Mutational analysis of a minibinder against Toxin

The target was a protein designated Toxin, possibly a single domain of it, with the sequence: MIGYVLTRAAQADLDGIWDYSELTWSEDQAERYVAAIRDTCLALANGEKTGRPADRFRQGYYRQAIGSHFIFYKITEDGLIQVMRILHQRMDVASRLGKK

The 93-residue starting binder, which served as the first baseline, was: SRRAYYERLGIRVVDDTAQEYLNLYAYMLDLAEEGMPGYATDVAEELERLFGVSDEVRDAYRRFRASRSDADHRALVALLYQAIRDAAARLRQ

Backbone model:
């Protein structure tokens, strides 16, 4: 395994997550949540976790849930995990209510 | 600071291209159809920011945001798939 990287857009997403977490809770909570995201990226790179693959027409794209977010990533031909975005989950209201 | 913390965690950052995100946005539209319809609005907003979108796309976006109906969602998503194809064609020029 040759690890993982973030695109500049994914780093901007992570910055937003940090800033929101710090403002809402604390710097310690921002550190803990960012570390959890990073540990999930390592688990994907090490093969300890495998994200949900996209449909066969979107080969190479995956998502992995962490907290309230998805890590959207691709796997390069060399096996590198390239994190493309880290976005809040957008479940509809009916879907959330149905999960009771 | 958060930059210093990212460095302690060993987070590495690489450059990206708009083409790579067009493929991701197509995937996000698939997810919108599978039960996360809010991603259609995210994709519309990102396409507008990166490329601009047609008046038809803007109108469909506004209709879906107002109605939240399945029909307006399907119309918006169909136009966004086409907008992604159009943007990809422009990048190949």
């Amino acid at each position: 395994m040759i690890g993982y990287v973030l695109t500049r857009a994914a780093q901007a997403d992570l910055d937003g997550i940090w800033d929101y977490s710090e403002l809402t809770w604390s710097e310690d909570q921002a550190e803990r949540y960012v570390a959890a995201i990073r540990d999930t990226c390592l688990a994907l790179a090490n093969g300890e976790k495998t994200g949900r693959p996209a449909d066969r027409f979107r080969q190479g794209y995956y998502r992995q849930a962490i907290g309230s977010h998805f890590i959207f990533y691709k796997i390069t031909e060399d096996g590198l995990i390239q994190v493309m975005r880290i976005l809040h989950q957008r479940m509809d209201v009916a879907s959330r209510l149905g999960k009771k | 600071s958060r930059r210093a913390y990212y460095e302690r965690l060993g987070i590495r950052v690489v450059d990206d291209t708009a083409q790579e995100y067009l493929n991701l946005y197509a995937y996000m539209l698939d997810l919108a159809e599978e039960g996360m319809p809010g991603y259609a609005t995210d994709v519309a907003e990102e396409l507008e920011r990166l490329f601009g979108v047609s008046d038809e796309v803007r109108d469909a976006y506004r209709r879906f945001r107002a109605s939240r109906s399945d029909a307006d969602h399907r119309a918006l998503v169909a136009l966004l798939y086409q907008a992604i194809r159009d943007a990809a064609a422009r990048l190949r020029q």

All structures and binding effects described here were predicted computationally, and none was measured.

In round 1, E20R/Y27Q altered binder helix 2, where E20 had formed a salt bridge with target K74 and Y27 had lain against target A54, Y61, Y62 and F72. The pair was evaluated for binding, and the prediction was strongly unfavorable. No reliable binding mode emerged. Arginine may have repelled K74, and glutamine probably could not replace a ring in that aromatic patch.

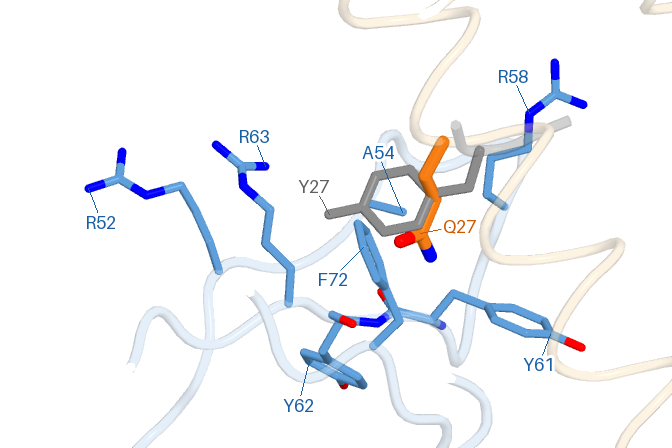
Binder Y27Q, overlaid on the baseline pose near target Y61, Y62, R63 and F72, with the old side chain gray, the new one orange and target residues blue. Throughout, dashed lines are the polar contacts of just the one model drawn; the text follows the consensus of the predictions, so the two can differ.

Round 2 tested R2Y/D15P. Binder R2, in helix 1, had rested on target W18 and paired with target D15 and D19, while the binder's own D15, in a loop, had paired with target R8. Against the baseline, the variant ranked far lower for predicted binding. It could not be placed with confidence. Both mutations removed complementary charges, and proline may also have distorted the loop.

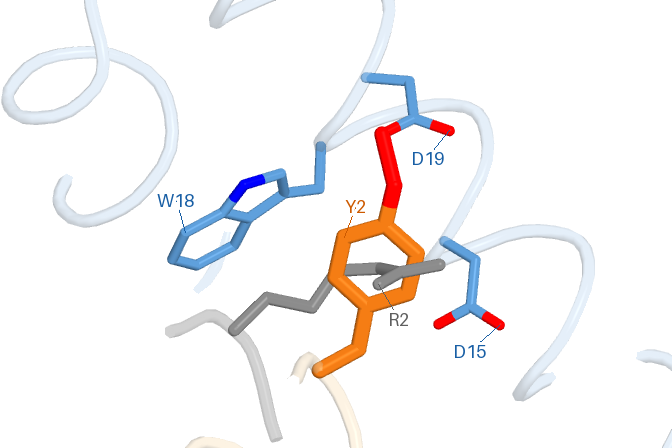
Binder R2Y with target D15, W18 and D19.

Round 3 introduced V13H/Y21W. Binder V13 had touched target R8 and Q11, and binder Y21 had hydrogen-bonded to target T7 and the M84 backbone. Predicted binding suffered greatly. H13 made no lasting contact, W21 packed without those hydrogen bonds, and the binder shifted, losing the backbone bond from its V14 to target R8. The bulkier ring, the lost valine packing or both may have dislodged the loop.

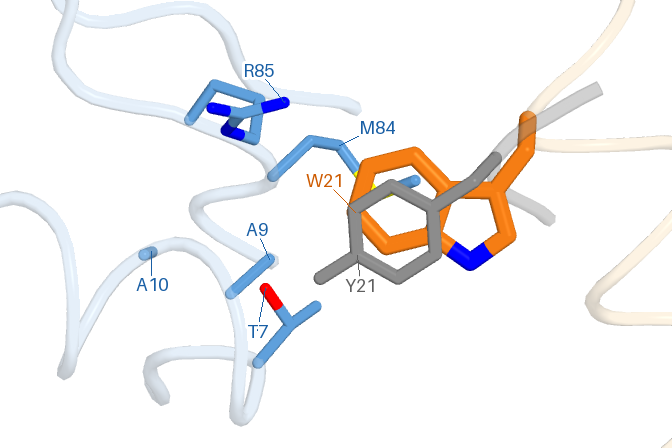
Binder Y21W with target T7, A9, M84 and R85.

In round 4, E20Y/D42Y replaced two binder acids, which had formed salt bridges with target K74 and R90, respectively. The pair was predicted to be highly detrimental relative to the baseline. The modelled complex was too uncertain to interpret, although losing the charge opposite K74 was a plausible cause.

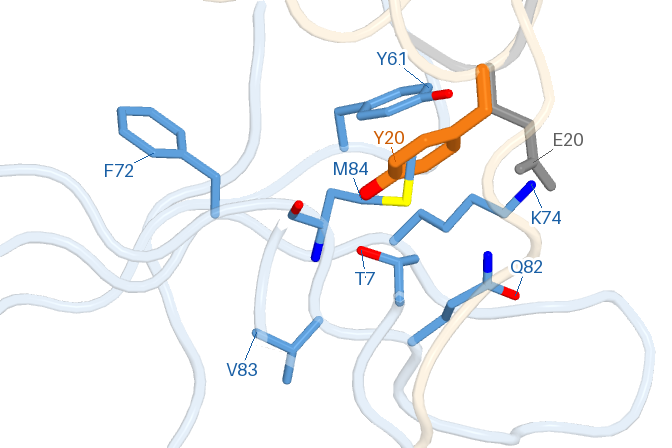
Binder E20Y, overlaid on the baseline pose near target Y61, K74, Q82 and M84.

Round 5 examined Y5H/Y39A. Binder Y5 had contacted target W18, E31 and V34, while Y39, in binder helix 3, had met target F72 and R90 and hydrogen-bonded to the H88 backbone. Computed binding went down. H5 retained W18 and E31 but not V34, and A39 had no stable partner. Smaller side chains probably left both patches less well covered.

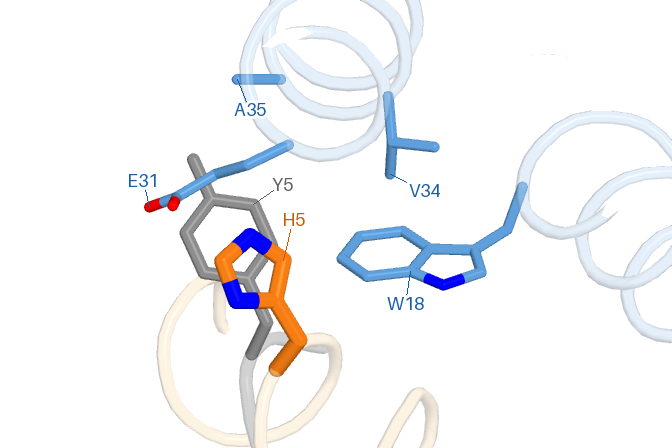
Binder Y5H with target W18, E31 and V34.

In round 6, R2T/Y6E changed binder helix 1. R2 had paired with target D15 and D19, and Y6 had touched target L14 and V34 and hydrogen-bonded to target D15. The computed assessment was strongly unfavorable, and no dependable pose was found. Removing a positive charge and adding a negative one likely suited this acidic target helix poorly.

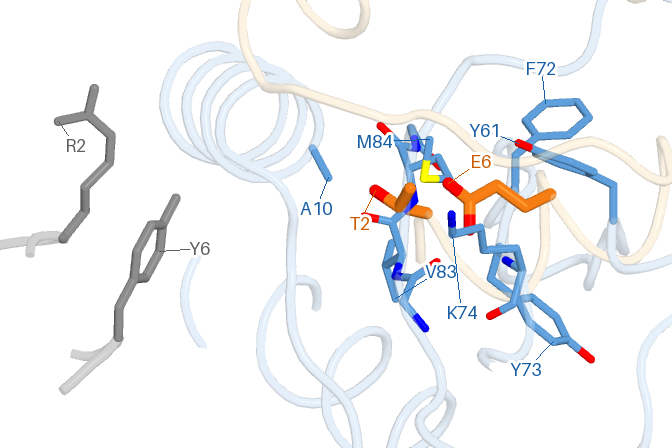
Binder R2T/Y6E, overlaid on the baseline pose, with target Y61, F72, K74 and M84 among the residues drawn.

Round 7 tested D16A/Y39F. Binder loop residue D16 had touched target T7 and hydrogen-bonded to the A9 backbone, and binder Y39 had engaged target F72, H88 and R90. The variant ranked far higher for predicted binding and became the baseline. A16 lay against target T7 and M84, while F39 gave up the H88 bond and sat against target F70 and F72. Less polar side chains may have suited these partly hydrophobic surfaces, but neither mutation was tested alone.

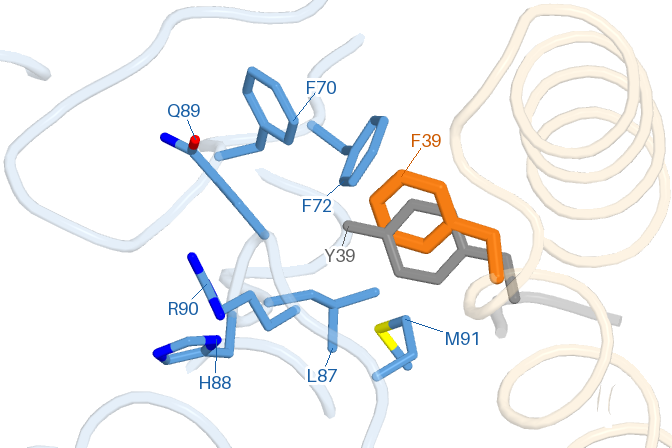
Binder Y39F with target F70, F72, H88 and R90.

Round 8 applied A16Y/E45N to the new baseline, in which binder A16 touched target T7 and M84 and binder E45 had no regular partner. Modelled binding suffered severely. Y16 additionally reached target K74 and Q82, and N45 remained unengaged. Binder V14 and E20 lost their packing against Q82 and K74, respectively, suggesting that the large ring crowded its neighbors.

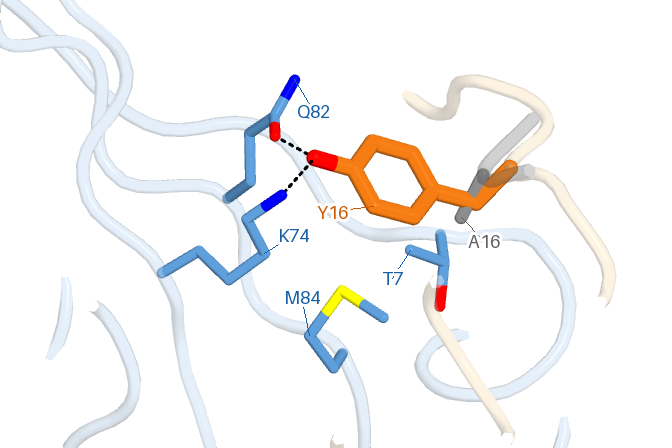
Binder A16Y with target T7, K74, Q82 and M84.

Round 9 combined E20Y/R65T. Binder E20 had paired with target K74 and hydrogen-bonded to Q82, whereas R65, in binder helix 4, had made no persistent contact. The pair was expected to be very detrimental to binding, and its placement was unresolved. As in rounds 1 and 4, this pointed to a need for the acid at position 20, though a second mutation was present each time.

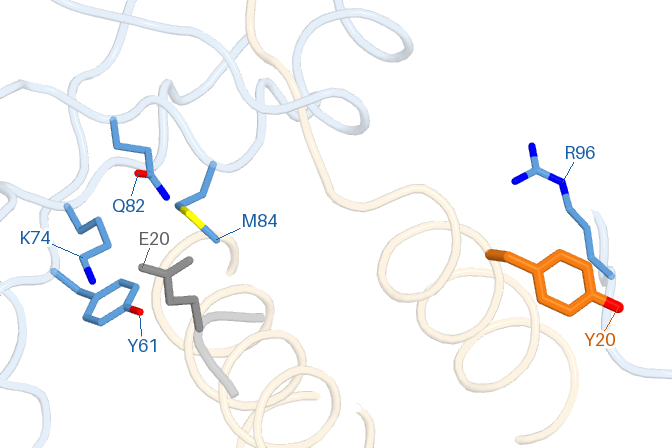
Binder E20Y, overlaid on the baseline pose near target Y61, K74, Q82 and M84.

In round 10, G38K/E46R modified binder helix 3, where G38 had lacked a steady contact and E46 had formed a salt bridge with target R85. Predicted binding fell sharply. K38 reached target R90, but R46 put a positive charge beside R85, which also lost its hydrogen bond to binder Y25. Turning attraction into repulsion was the likeliest explanation.

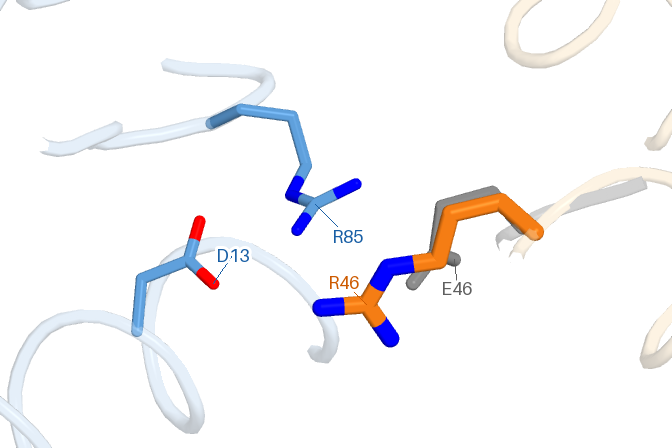
Binder E46R with target D13 and R85.

Round 11 tested R12V/F39R. Binder R12 had rested on target V5 and paired backbone to backbone with L6, and binder F39 had contacted target F70 and F72. On evaluation, the prediction was strongly unfavorable. No trustworthy complex was obtained. A charged side chain was probably a poor match for the two phenylalanines, and shortening residue 12 may have contributed.

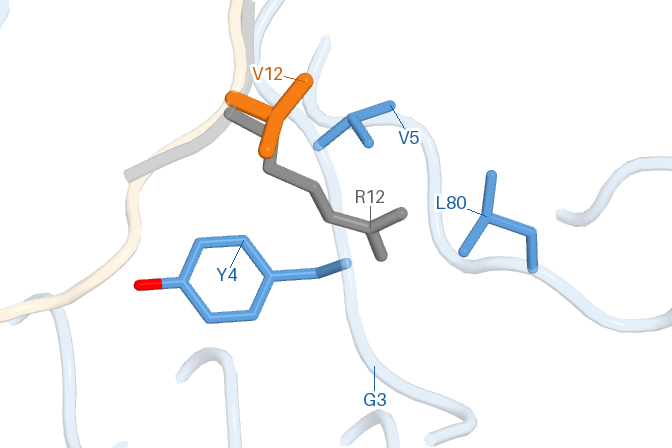
Binder R12V with target Y4, V5 and L80.

Round 12 introduced L24P/E45D. Binder L24 had nestled against target Y61, F72 and R85, while binder E45 had been unengaged. Compared with the baseline, the variant ranked far lower for computed binding and had no well-defined pose. Proline, which cannot donate a backbone hydrogen bond, probably disrupted helix 2 as well as removing the leucine's packing.

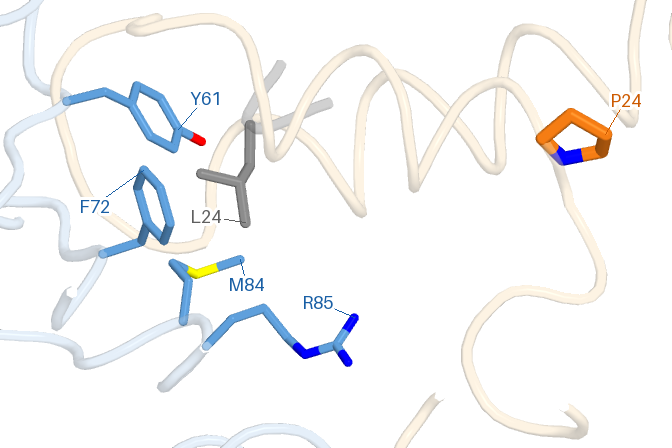
Binder L24P, overlaid on the baseline pose near target Y61, F72, M84 and R85.

In round 13, R12M/V13E changed the binder loop, where R12 had touched target V5 and V13 had touched target R8 and Q11. Predicted binding suffered heavily. M12 kept the backbone bond to target L6 but left V5, and E13 gained a salt bridge to R8 but left Q11. Binder E20 also lost its bond to target Q82. These losses may have outweighed the new charge pair.

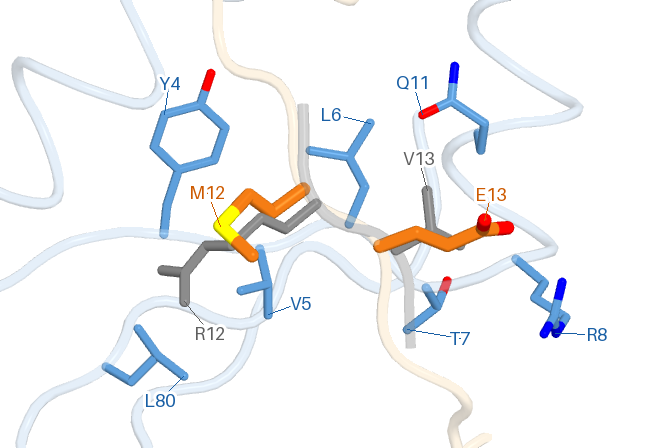
Binder R12M/V13E with target V5, L6, R8 and Q11.

Round 14 examined D15E/D42M. Binder D15 had paired with target R8, and binder D42 had no consistent contact in this baseline. The pair was predicted to be roughly neutral and was not retained. E15 preserved the salt bridge, suggesting that either acid could serve, and M42 touched target M91 without evident net benefit.

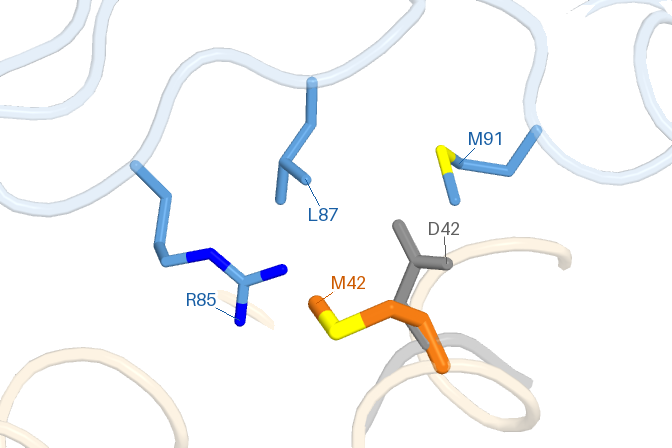
Binder D42M with target R85, L87 and M91.

In round 15, F39Y/D42F restored tyrosine at binder position 39, where phenylalanine had met target F70 and F72, and replaced the unengaged D42. Predicted binding went up, and the variant became the baseline. Y39 regained the bond to the target H88 backbone and touched F72 and M91, while F42 lay across target R85, L87 and M91. Binder P37 and T41 also engaged target V93. The added ring plausibly extended the hydrophobic interface, although its effect was not separated from that of Y39.

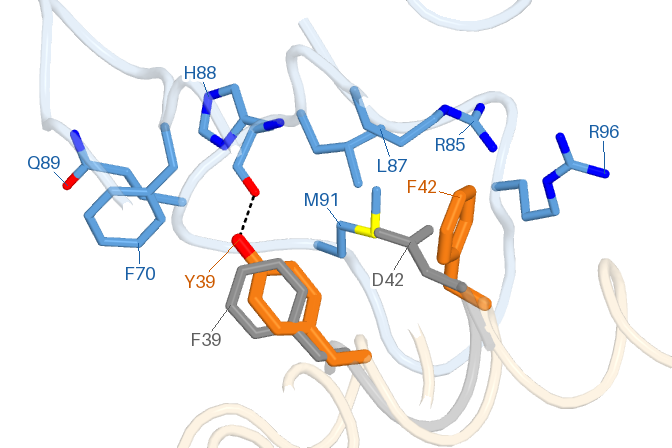
Binder F39Y/D42F with target F70, R85, L87, H88 and M91.

Round 16 tested R2W/L31Y. Binder R2 had formed salt bridges with target D15 and D19, and binder L31 had packed against target R63 and F72. The computed verdict on binding was unfavorable. W2 spread over target Q11, L14, D15 and W18 without the salt bridges, and Y31 bonded to the target P53 backbone but left F72. The new contacts apparently did not compensate for those surrendered.

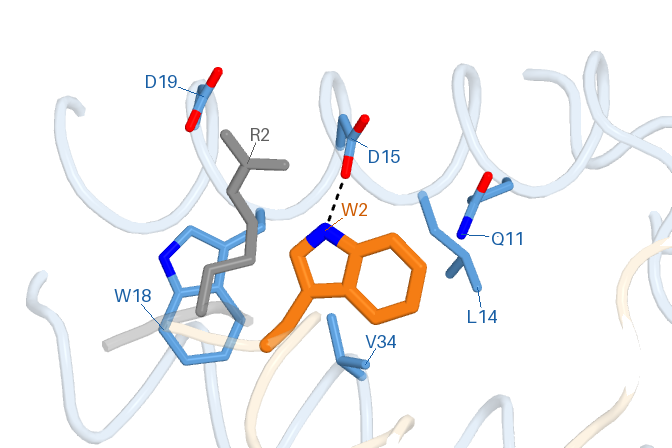
Binder R2W with target Q11, L14, D15, W18 and D19.

Round 17 introduced Y6F/Y21N. Binder Y6 had hydrogen-bonded to target L14 and D15, and binder Y21 had bonded to target T7 and touched A9 and M84. The variant ranked about level with the baseline for predicted binding and was not adopted. F6 contacted target L14 and V34, while N21 only grazed M84. Neither tyrosine hydroxyl seemed essential, although opposing effects could have cancelled.

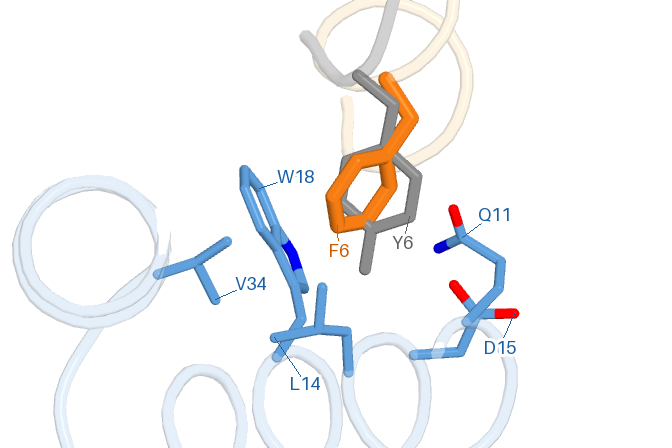
Binder Y6F with target L14, D15 and V34.

The best design was that of round 15, which ranked far above the start for predicted binding and had a confidently modelled interface. Because position 39 had reverted, its net mutations were D16A/D42F: SRRAYYERLGIRVVDATAQEYLNLYAYMLDLAEEGMPGYATFVAEELERLFGVSDEVRDAYRRFRASRSDADHRALVALLYQAIRDAAARLRQ

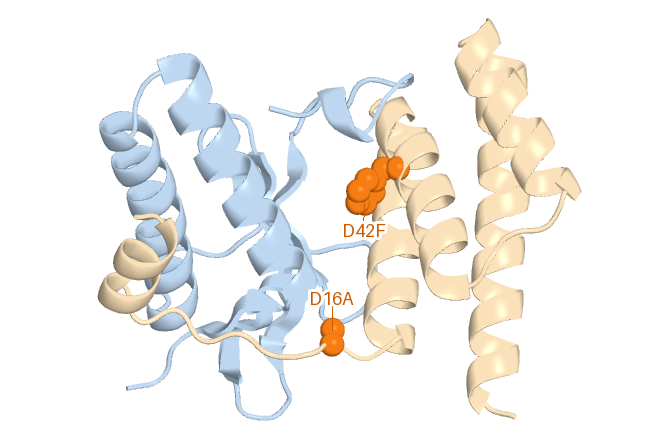
The whole final complex, with the target pale blue, the binder pale orange and the side chains of D16A/D42F as orange spheres.

Overall, the predictions favored a binder that combined nonpolar packing with matched charges, although paired mutations left each single-position preference an inference. In binder helix 1, they favored a positive R2 facing target D15 and D19, with aromatic rings at positions 5 and 6. In the following loop, they favored backbone pairing of R12 and V14 with target L6 and R8, valine at 13, an acid at 15 and a small residue at 16. In helix 2, binder L24, Y27 and L31 covered the surface around target Y61 and F72, and E20 paired with target K74. In helix 3, the preference was for tyrosine or phenylalanine at 39, phenylalanine at 42 against target L87 and M91, and an acid at 46 opposite target R85. The predictions argued against removing or reversing the charges at binder positions 2, 20 and 46, large rings at 16, tryptophan at 21, loss of the ring at 27 or 39, and proline in the contacting loop or helix 2.